Design review of a minibinder against a DUF5615 domain-containing protein

The target, a DUF5615 domain-containing protein from Alphaproteobacteria: MLRLLLDECLSPTLVARAQARGVDATHVRFLGKAGYQDYNLIDIILAGEYCFVTNNARDFLKLFAEVEWHDGLVIILPQTRLAEQIVLFEAALDFVGGLDHTINRVVEVHSATDIRLSNLPPDELR

The starting binder, 64 residues long: VNPDEEIDSDLEAAEIAIELTKAFLRQGGLSREKRRNGEMLLAYNKQLRREGRAAVKARAARQQ

Folding the sequences together gives this model.
């Protein structure tokens, strides 16, 4: 079952959109622990078996590249106002909902109509 | 895009999120964790709605 964790940079309002689609979702603000840093957050992501959603591609691609098994990384590349962020996030939900699994996958949202799927680590390096 | 249009769209987003979260919380069988998560989400969006309503009122006062 898909479980989403939304990064601090994304609005908590998005969680309601995932829940309405029957997708388990929460936000880092709701985890009951303050002051997470990226390297501490990766352990929480993995232990919770979360598909992680962020707009910080640089930091999280680096962190996830060092992980043997993860439950997916969704990157919403445009940094936008809330109304557009909702559109992009709902497009991401529809795309991810069509996948058979998210293990070791990266979903890059370039726009509502341009969403790209890749593997991390890449298959060819296995 | 002007700031006054963003007020309207932000308020609408909060109102929709409140209704979706209320529907989620009406479900039976929610774990304690999921219920707590939904309650925090509802509180967040109600605060966002309060802020949006205040902004709409301030805009109306400027337009007299």
């Amino acid at each position: 079952m898909l479980r989403l964790l939304l990064d601090e940079c994304l609005s908590p309002t998005l969680v309601a959109r995932a829940q309405a689609r029957g997708v388990d979702a929460t936000h880092v603000r709701f985890l009951g622990k303050a002051g997470y840093q990226d390297y501490n957050l990766i352990d929480i992501i993995l232990a919770g078996e979360y598909c992680f959603v962020t707009n910080n591609a640089r930091d999280f691609l680096k962190l996830f590249a060092e992980v043997e098994w993860h439950d997916g990384l969704v990157i919403i590349l445009p940094q936008t106002r809330l109304a557009e962020q909702i559109v992009l996030f709902e497009a991401a939900l529809d795309f991810v909902g069509g996948l058979d699994h998210t293990i070791n996958r990266v979903v890059e949202v370039h726009s509502a109509t341009d969403i790209r799927l890749s593997n991390l680590p890449p298959d060819e390096l296995r | 895009v002007n700031p006054d249009e963003e007020i309207d769209s932000d308020l609408e987003a909060a109102e929709i999120a409140i209704e979706l979260t209320k529907a989620f919380l009406r479900q039976g069988g929610l774990s304690r964790e999921k219920r707590r998560n939904g309650e925090m989400l509802l509180a967040y969006n109600k605060q966002l709605r309060r802020e949006g309503r205040a902004a709409v009122k301030a805009r109306a006062a400027r337009q007299q």

The site centres on the target helix running from Pro12 to Ala20, flanked by the stretch from Asp24 to Phe30 and a patch around Arg81 and Leu82. The binder's first helix sets Glu6 and Ala13 against that patch, and Leu20 and Phe24 against the target helix. Its second helix contributes Lys34, Asn37, Met40, Leu41, Tyr44 and Asn45. All structures and outcomes here are computed, with no experimental measurement behind them.

Round 1 introduces Tyr44Ser, and the binder is predicted to bind far worse than the starting design. The tyrosine rests against target Pro12 and Arg29, and with serine no reliable binding mode emerges. Serine is probably too small to cover that surface.

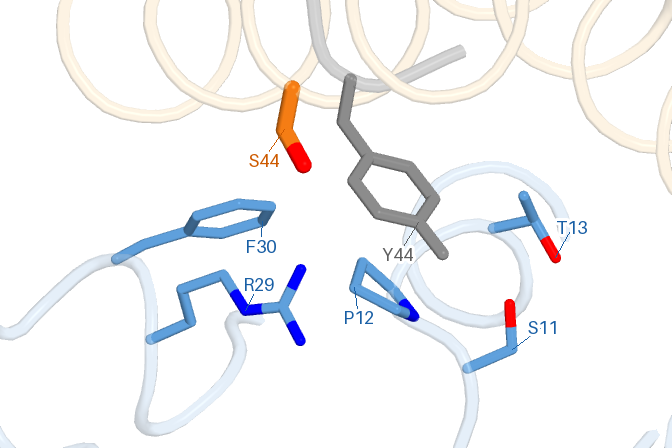
Tyr44Ser, with the old side chain in gray, the new one in orange, and target residues including Pro12, Arg29 and Phe30 in blue. In every panel, a dashed line is a polar contact in that particular model; a bond that most other predictions lack is treated as absent in the text.

When Lys34Gln is introduced in round 2, predicted binding improves. A salt bridge to target Asp24 gives way to a glancing contact. Binder Ala13 also loses target Leu82, and binder Asn37 loses its hydrogen bond to the backbone of target Ala25. These losses do not explain the gain. The Lys34Gln variant becomes the best design so far.

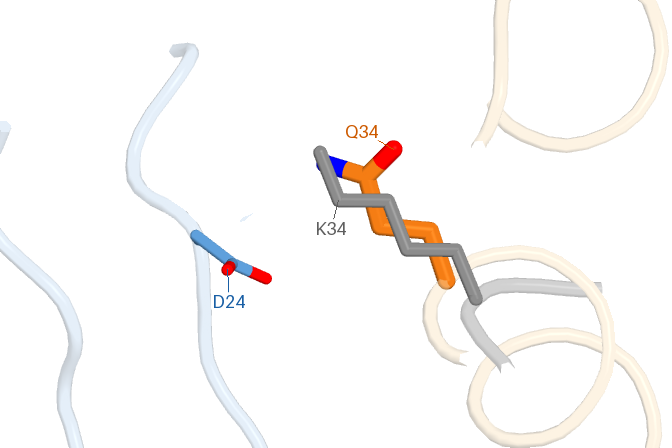
Lys34Gln beside target Asp24.

In round 3, predicted affinity for Tyr44Met goes down from that new baseline. The ring's contact with target Pro12 is replaced by a methionine contact with Phe30, and the binder shifts. Its first helix gains contacts with target Thr13 and Arg17, while its Glu33, Asn37 and Met40 lose target Arg3, Thr26 and Phe30, respectively. The rigid ring may help hold the second helix in position.

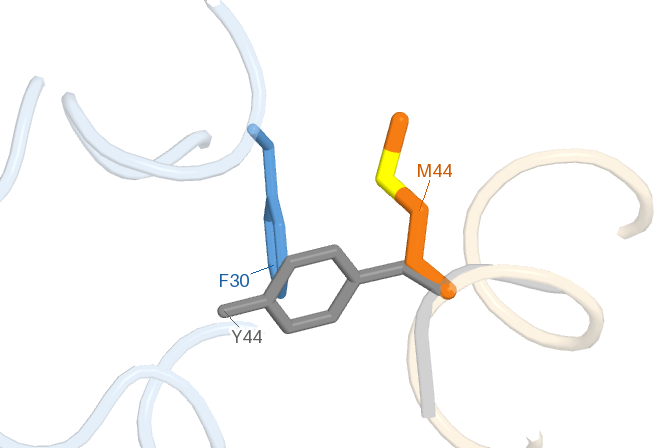
Tyr44Met near target Phe30, with the old binder laid onto the new pose.

Round 4, Asp10Lys, is modelled as strongly affinity-reducing. The aspartate only grazes target Leu82, yet the lysine variant cannot be placed with confidence. Positive charge may be unwelcome near target Arg81, though the contacts do not establish this.

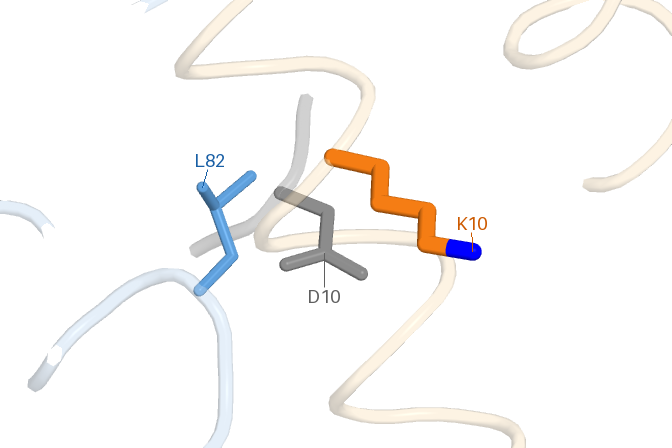
Asp10Lys beside target Leu82.

Gly38Asp, in round 5, is expected to come out behind the best design so far. Aspartate hydrogen-bonds to target Gln19, which glycine scarcely reaches, and binder Asn37 regains its bond to target Ala25. The cost of stripping water from a carboxylate may outweigh those new bonds.

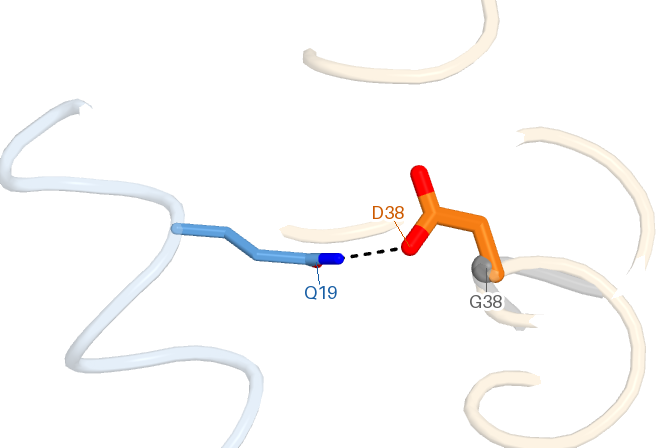
Gly38Asp beside target Gln19.

With Asn45Leu in place in round 6, the binder is predicted to bind worse. A hydrogen bond to target Thr13 becomes a nonpolar contact, while binder Ala17 and Leu41 pick up target Thr13 and Pro12, respectively. The threonine hydroxyl apparently benefits more from a polar partner than from extra packing.

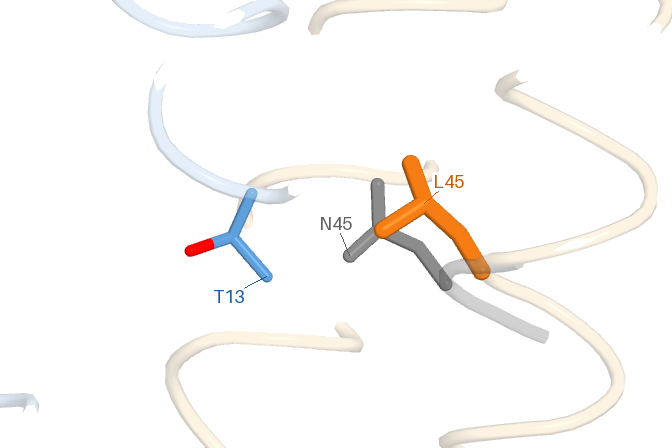
Asn45Leu beside target Thr13.

When Phe24Ser is introduced in round 7, modelled binding declines sharply. The phenylalanine lies against target Gln19, and the serine variant has no dependable docked arrangement. Losing a broad nonpolar face is the likely cause.

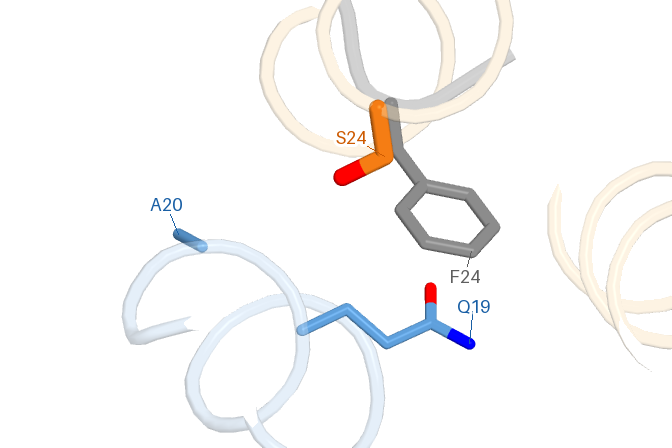
Phe24Ser with target Gln19 and Ala20.

Predicted affinity for Ser9Phe, in round 8, goes down steeply. Serine just brushes target Ala83, whereas phenylalanine presses against both Ala83 and Ile86. The added nonpolar contact looks favorable and does not explain the result, although the ring may be too bulky to sit comfortably.

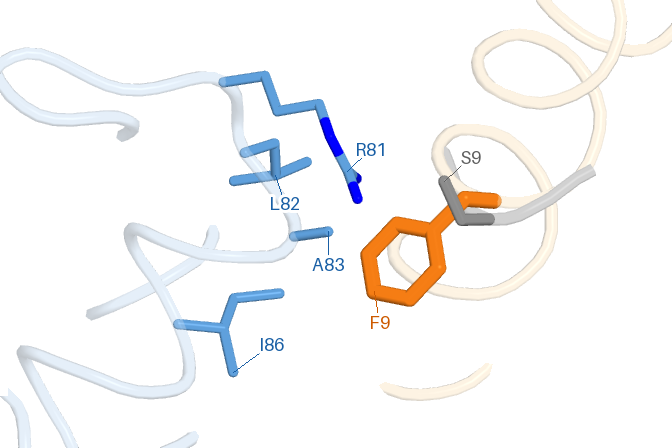
Ser9Phe with target Arg81, Leu82, Ala83 and Ile86.

Round 9, Tyr44Trp, is computed to be affinity-reducing. In the best design so far the tyrosine contacts target Pro12. Tryptophan reaches Arg29 and Phe30 as well, and binder Ala13 regains target Leu82. Since serine, methionine and tryptophan all fall short, tyrosine's particular shape seems to matter more than coverage alone.

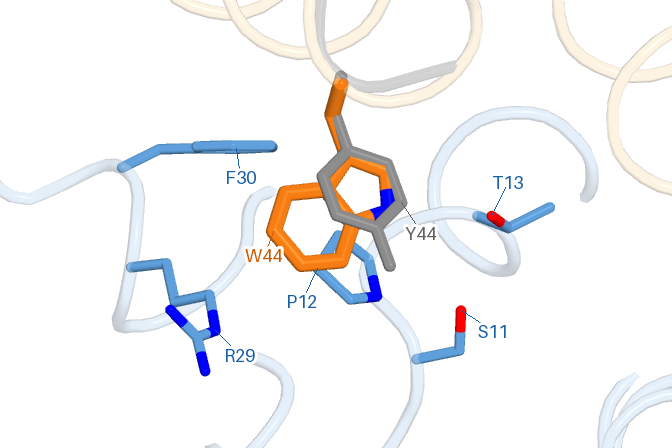
Tyr44Trp with target residues including Pro12, Arg29 and Phe30.

In round 10, Arg36Pro is expected to land far behind the best design so far. The arginine has no persistent target contact, but proline leaves the complex without a convincing structure. Proline lacks the backbone hydrogen that a helix needs, so it probably disrupts the segment carrying binder Asn37, Met40 and Leu41.

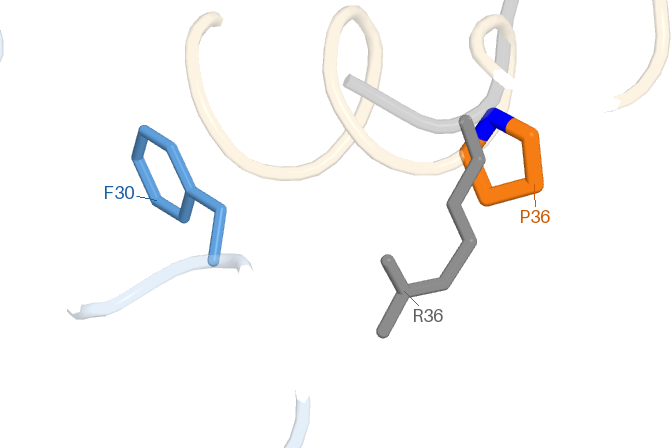
Arg36Pro with target Phe30.

With Phe24Val in round 11, the binder is predicted to bind far worse. The ring that meets target Gln19 is gone, and the binder's placement becomes uncertain. Taken with the serine result, this suggests that a small side chain is inadequate here even when it is nonpolar.

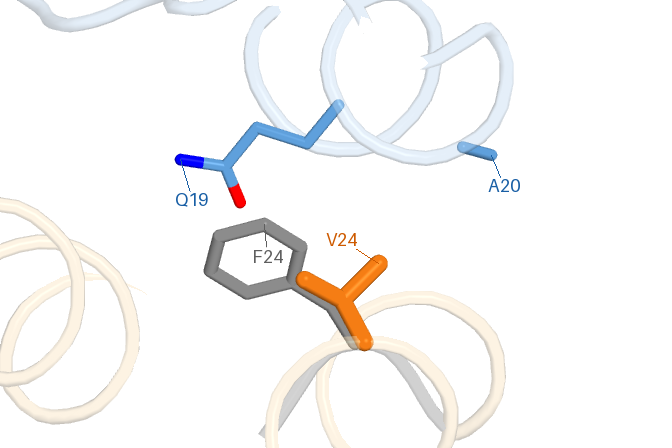
Phe24Val with target Gln19 and Ala20.

When Met40Gln is introduced in round 12, predicted binding declines. Both side chains lean on target Phe30, so the difference is probably chemical: methionine's nonpolar thioether suits an aromatic ring better than a polar amide does.

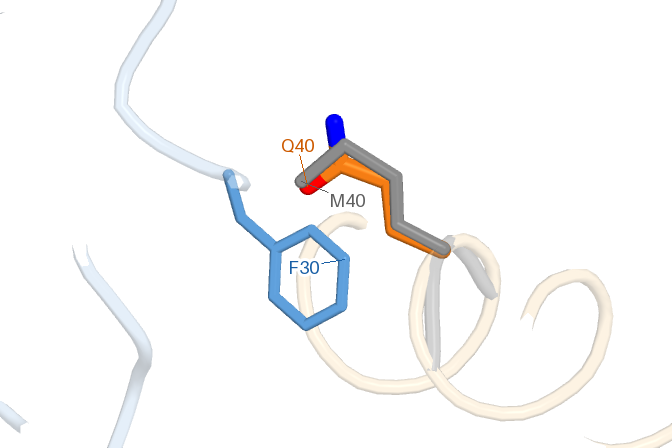
Met40Gln beside target Phe30.

Predicted affinity for Val1Asp, in round 13, stays about the same. Valine's packing against target Arg81 is exchanged for a salt bridge, perhaps an even trade at a chain end that is likely mobile and exposed. The mutation is not carried forward.

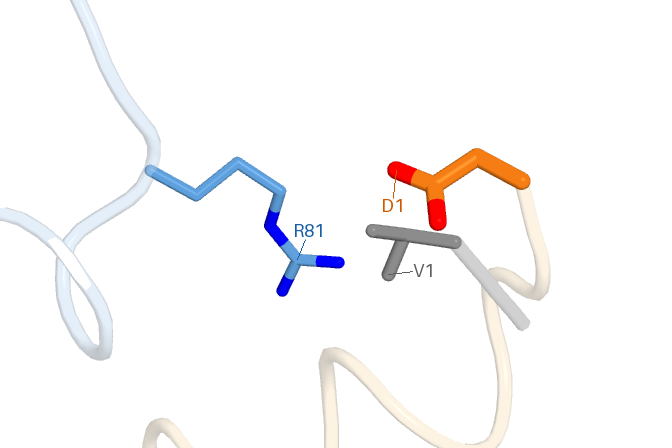
Val1Asp beside target Arg81.

Round 14, Leu20Phe, is modelled as severely affinity-reducing. Leucine fits against target Ala16 and Ala20, and phenylalanine yields no trustworthy complex. These small alanines probably let the helices approach closely, leaving too little room for a ring.

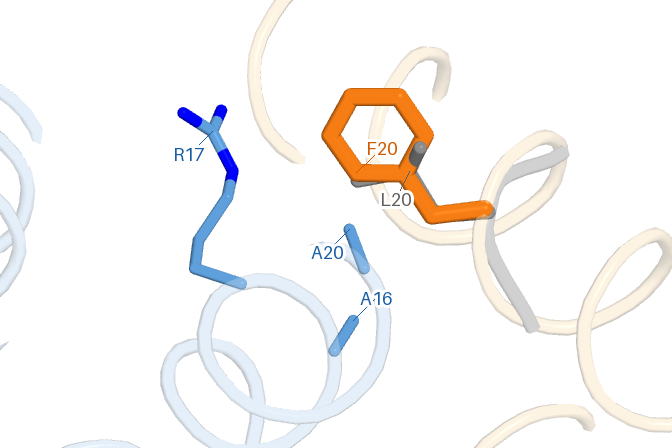
Leu20Phe with target Ala16, Arg17 and Ala20.

Glu6Tyr, in round 15, is expected to come out ahead of the best design so far. Glutamate both lies along target Arg81 and forms a salt bridge with it, while tyrosine keeps only the packing. Binder Ala13 regains target Leu82, and binder Val1 leaves Arg81. An aromatic face against arginine may be worth more than an exposed ion pair. The mutation is kept alongside Lys34Gln.

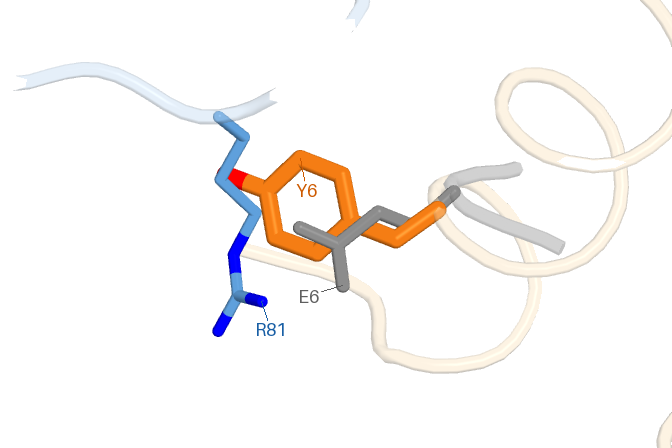
Glu6Tyr beside target Arg81.

With Ile16Glu added in round 16, the binder is predicted to bind about as well as Glu6Tyr/Lys34Gln. A marginal contact with target Arg17 becomes a salt bridge, and binder Leu20 and Asn45 gain packing with target Arg17 and Thr13, respectively. Competition from water may cancel the benefit. Isoleucine stays.

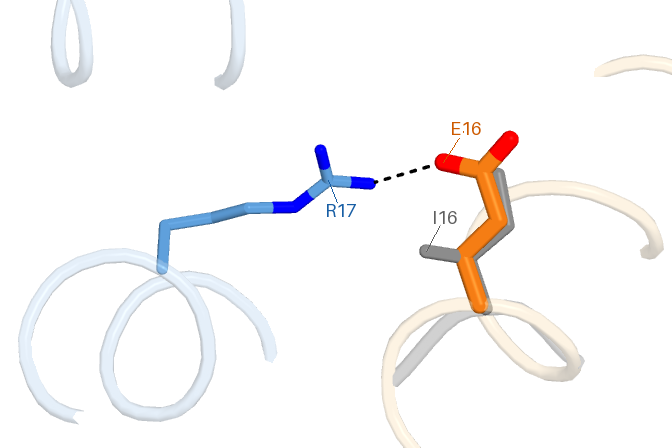
Ile16Glu beside target Arg17.

When Ala14Val is introduced in round 17, computed binding declines greatly. Alanine makes no lasting target contact and valine only skims target Leu82, so the interface offers little explanation. Branched valine favors helices less than alanine does and may disturb the binder's own fold.

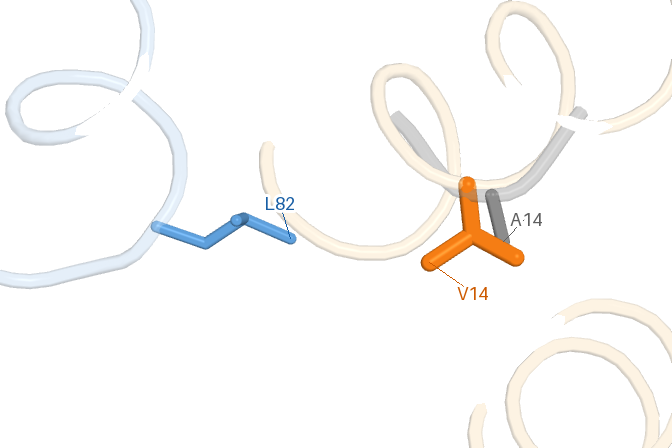
Ala14Val beside target Leu82.

The best design overall is Glu6Tyr/Lys34Gln, which has a confidently modelled interface and is predicted to bind far better than the start: VNPDEYIDSDLEAAEIAIELTKAFLRQGGLSREQRRNGEMLLAYNKQLRREGRAAVKARAARQQ

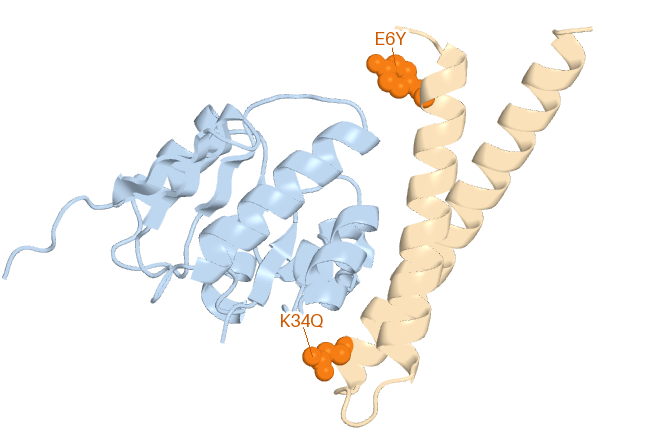
The final complex, with the target in pale blue, the binder in pale orange, and binder Tyr6 and Gln34 as orange spheres.

The predictions favor a binder with closely fitted side chains along two intact helices. On the first, that means tyrosine at position 6 against target Arg81, leucine at 20 over target Ala16 and Ala20, and phenylalanine at 24 against target Gln19. On the second, they favor neutral glutamine over lysine at 34, nonpolar methionine at 40 on target Phe30, tyrosine at 44 by target Pro12 and Arg29, and asparagine at 45 to hydrogen-bond with target Thr13. Binder Ala13, Asn37 and Leu41 also carry the interface, meeting target Leu82, Thr26 and the Val15, Ala16 and Phe30 surface, respectively, though alternatives there are untested.

The predictions disfavor bulky rings at binder positions 9 and 20, small residues at 24 and 44, lysine at 10, aspartate at 38, and poor helix formers such as valine at 14 or proline at 36. New salt bridges from positions 1 and 16 bring no clear predicted gain, and extra contacts are a poor guide unless shape and chemistry also suit the site.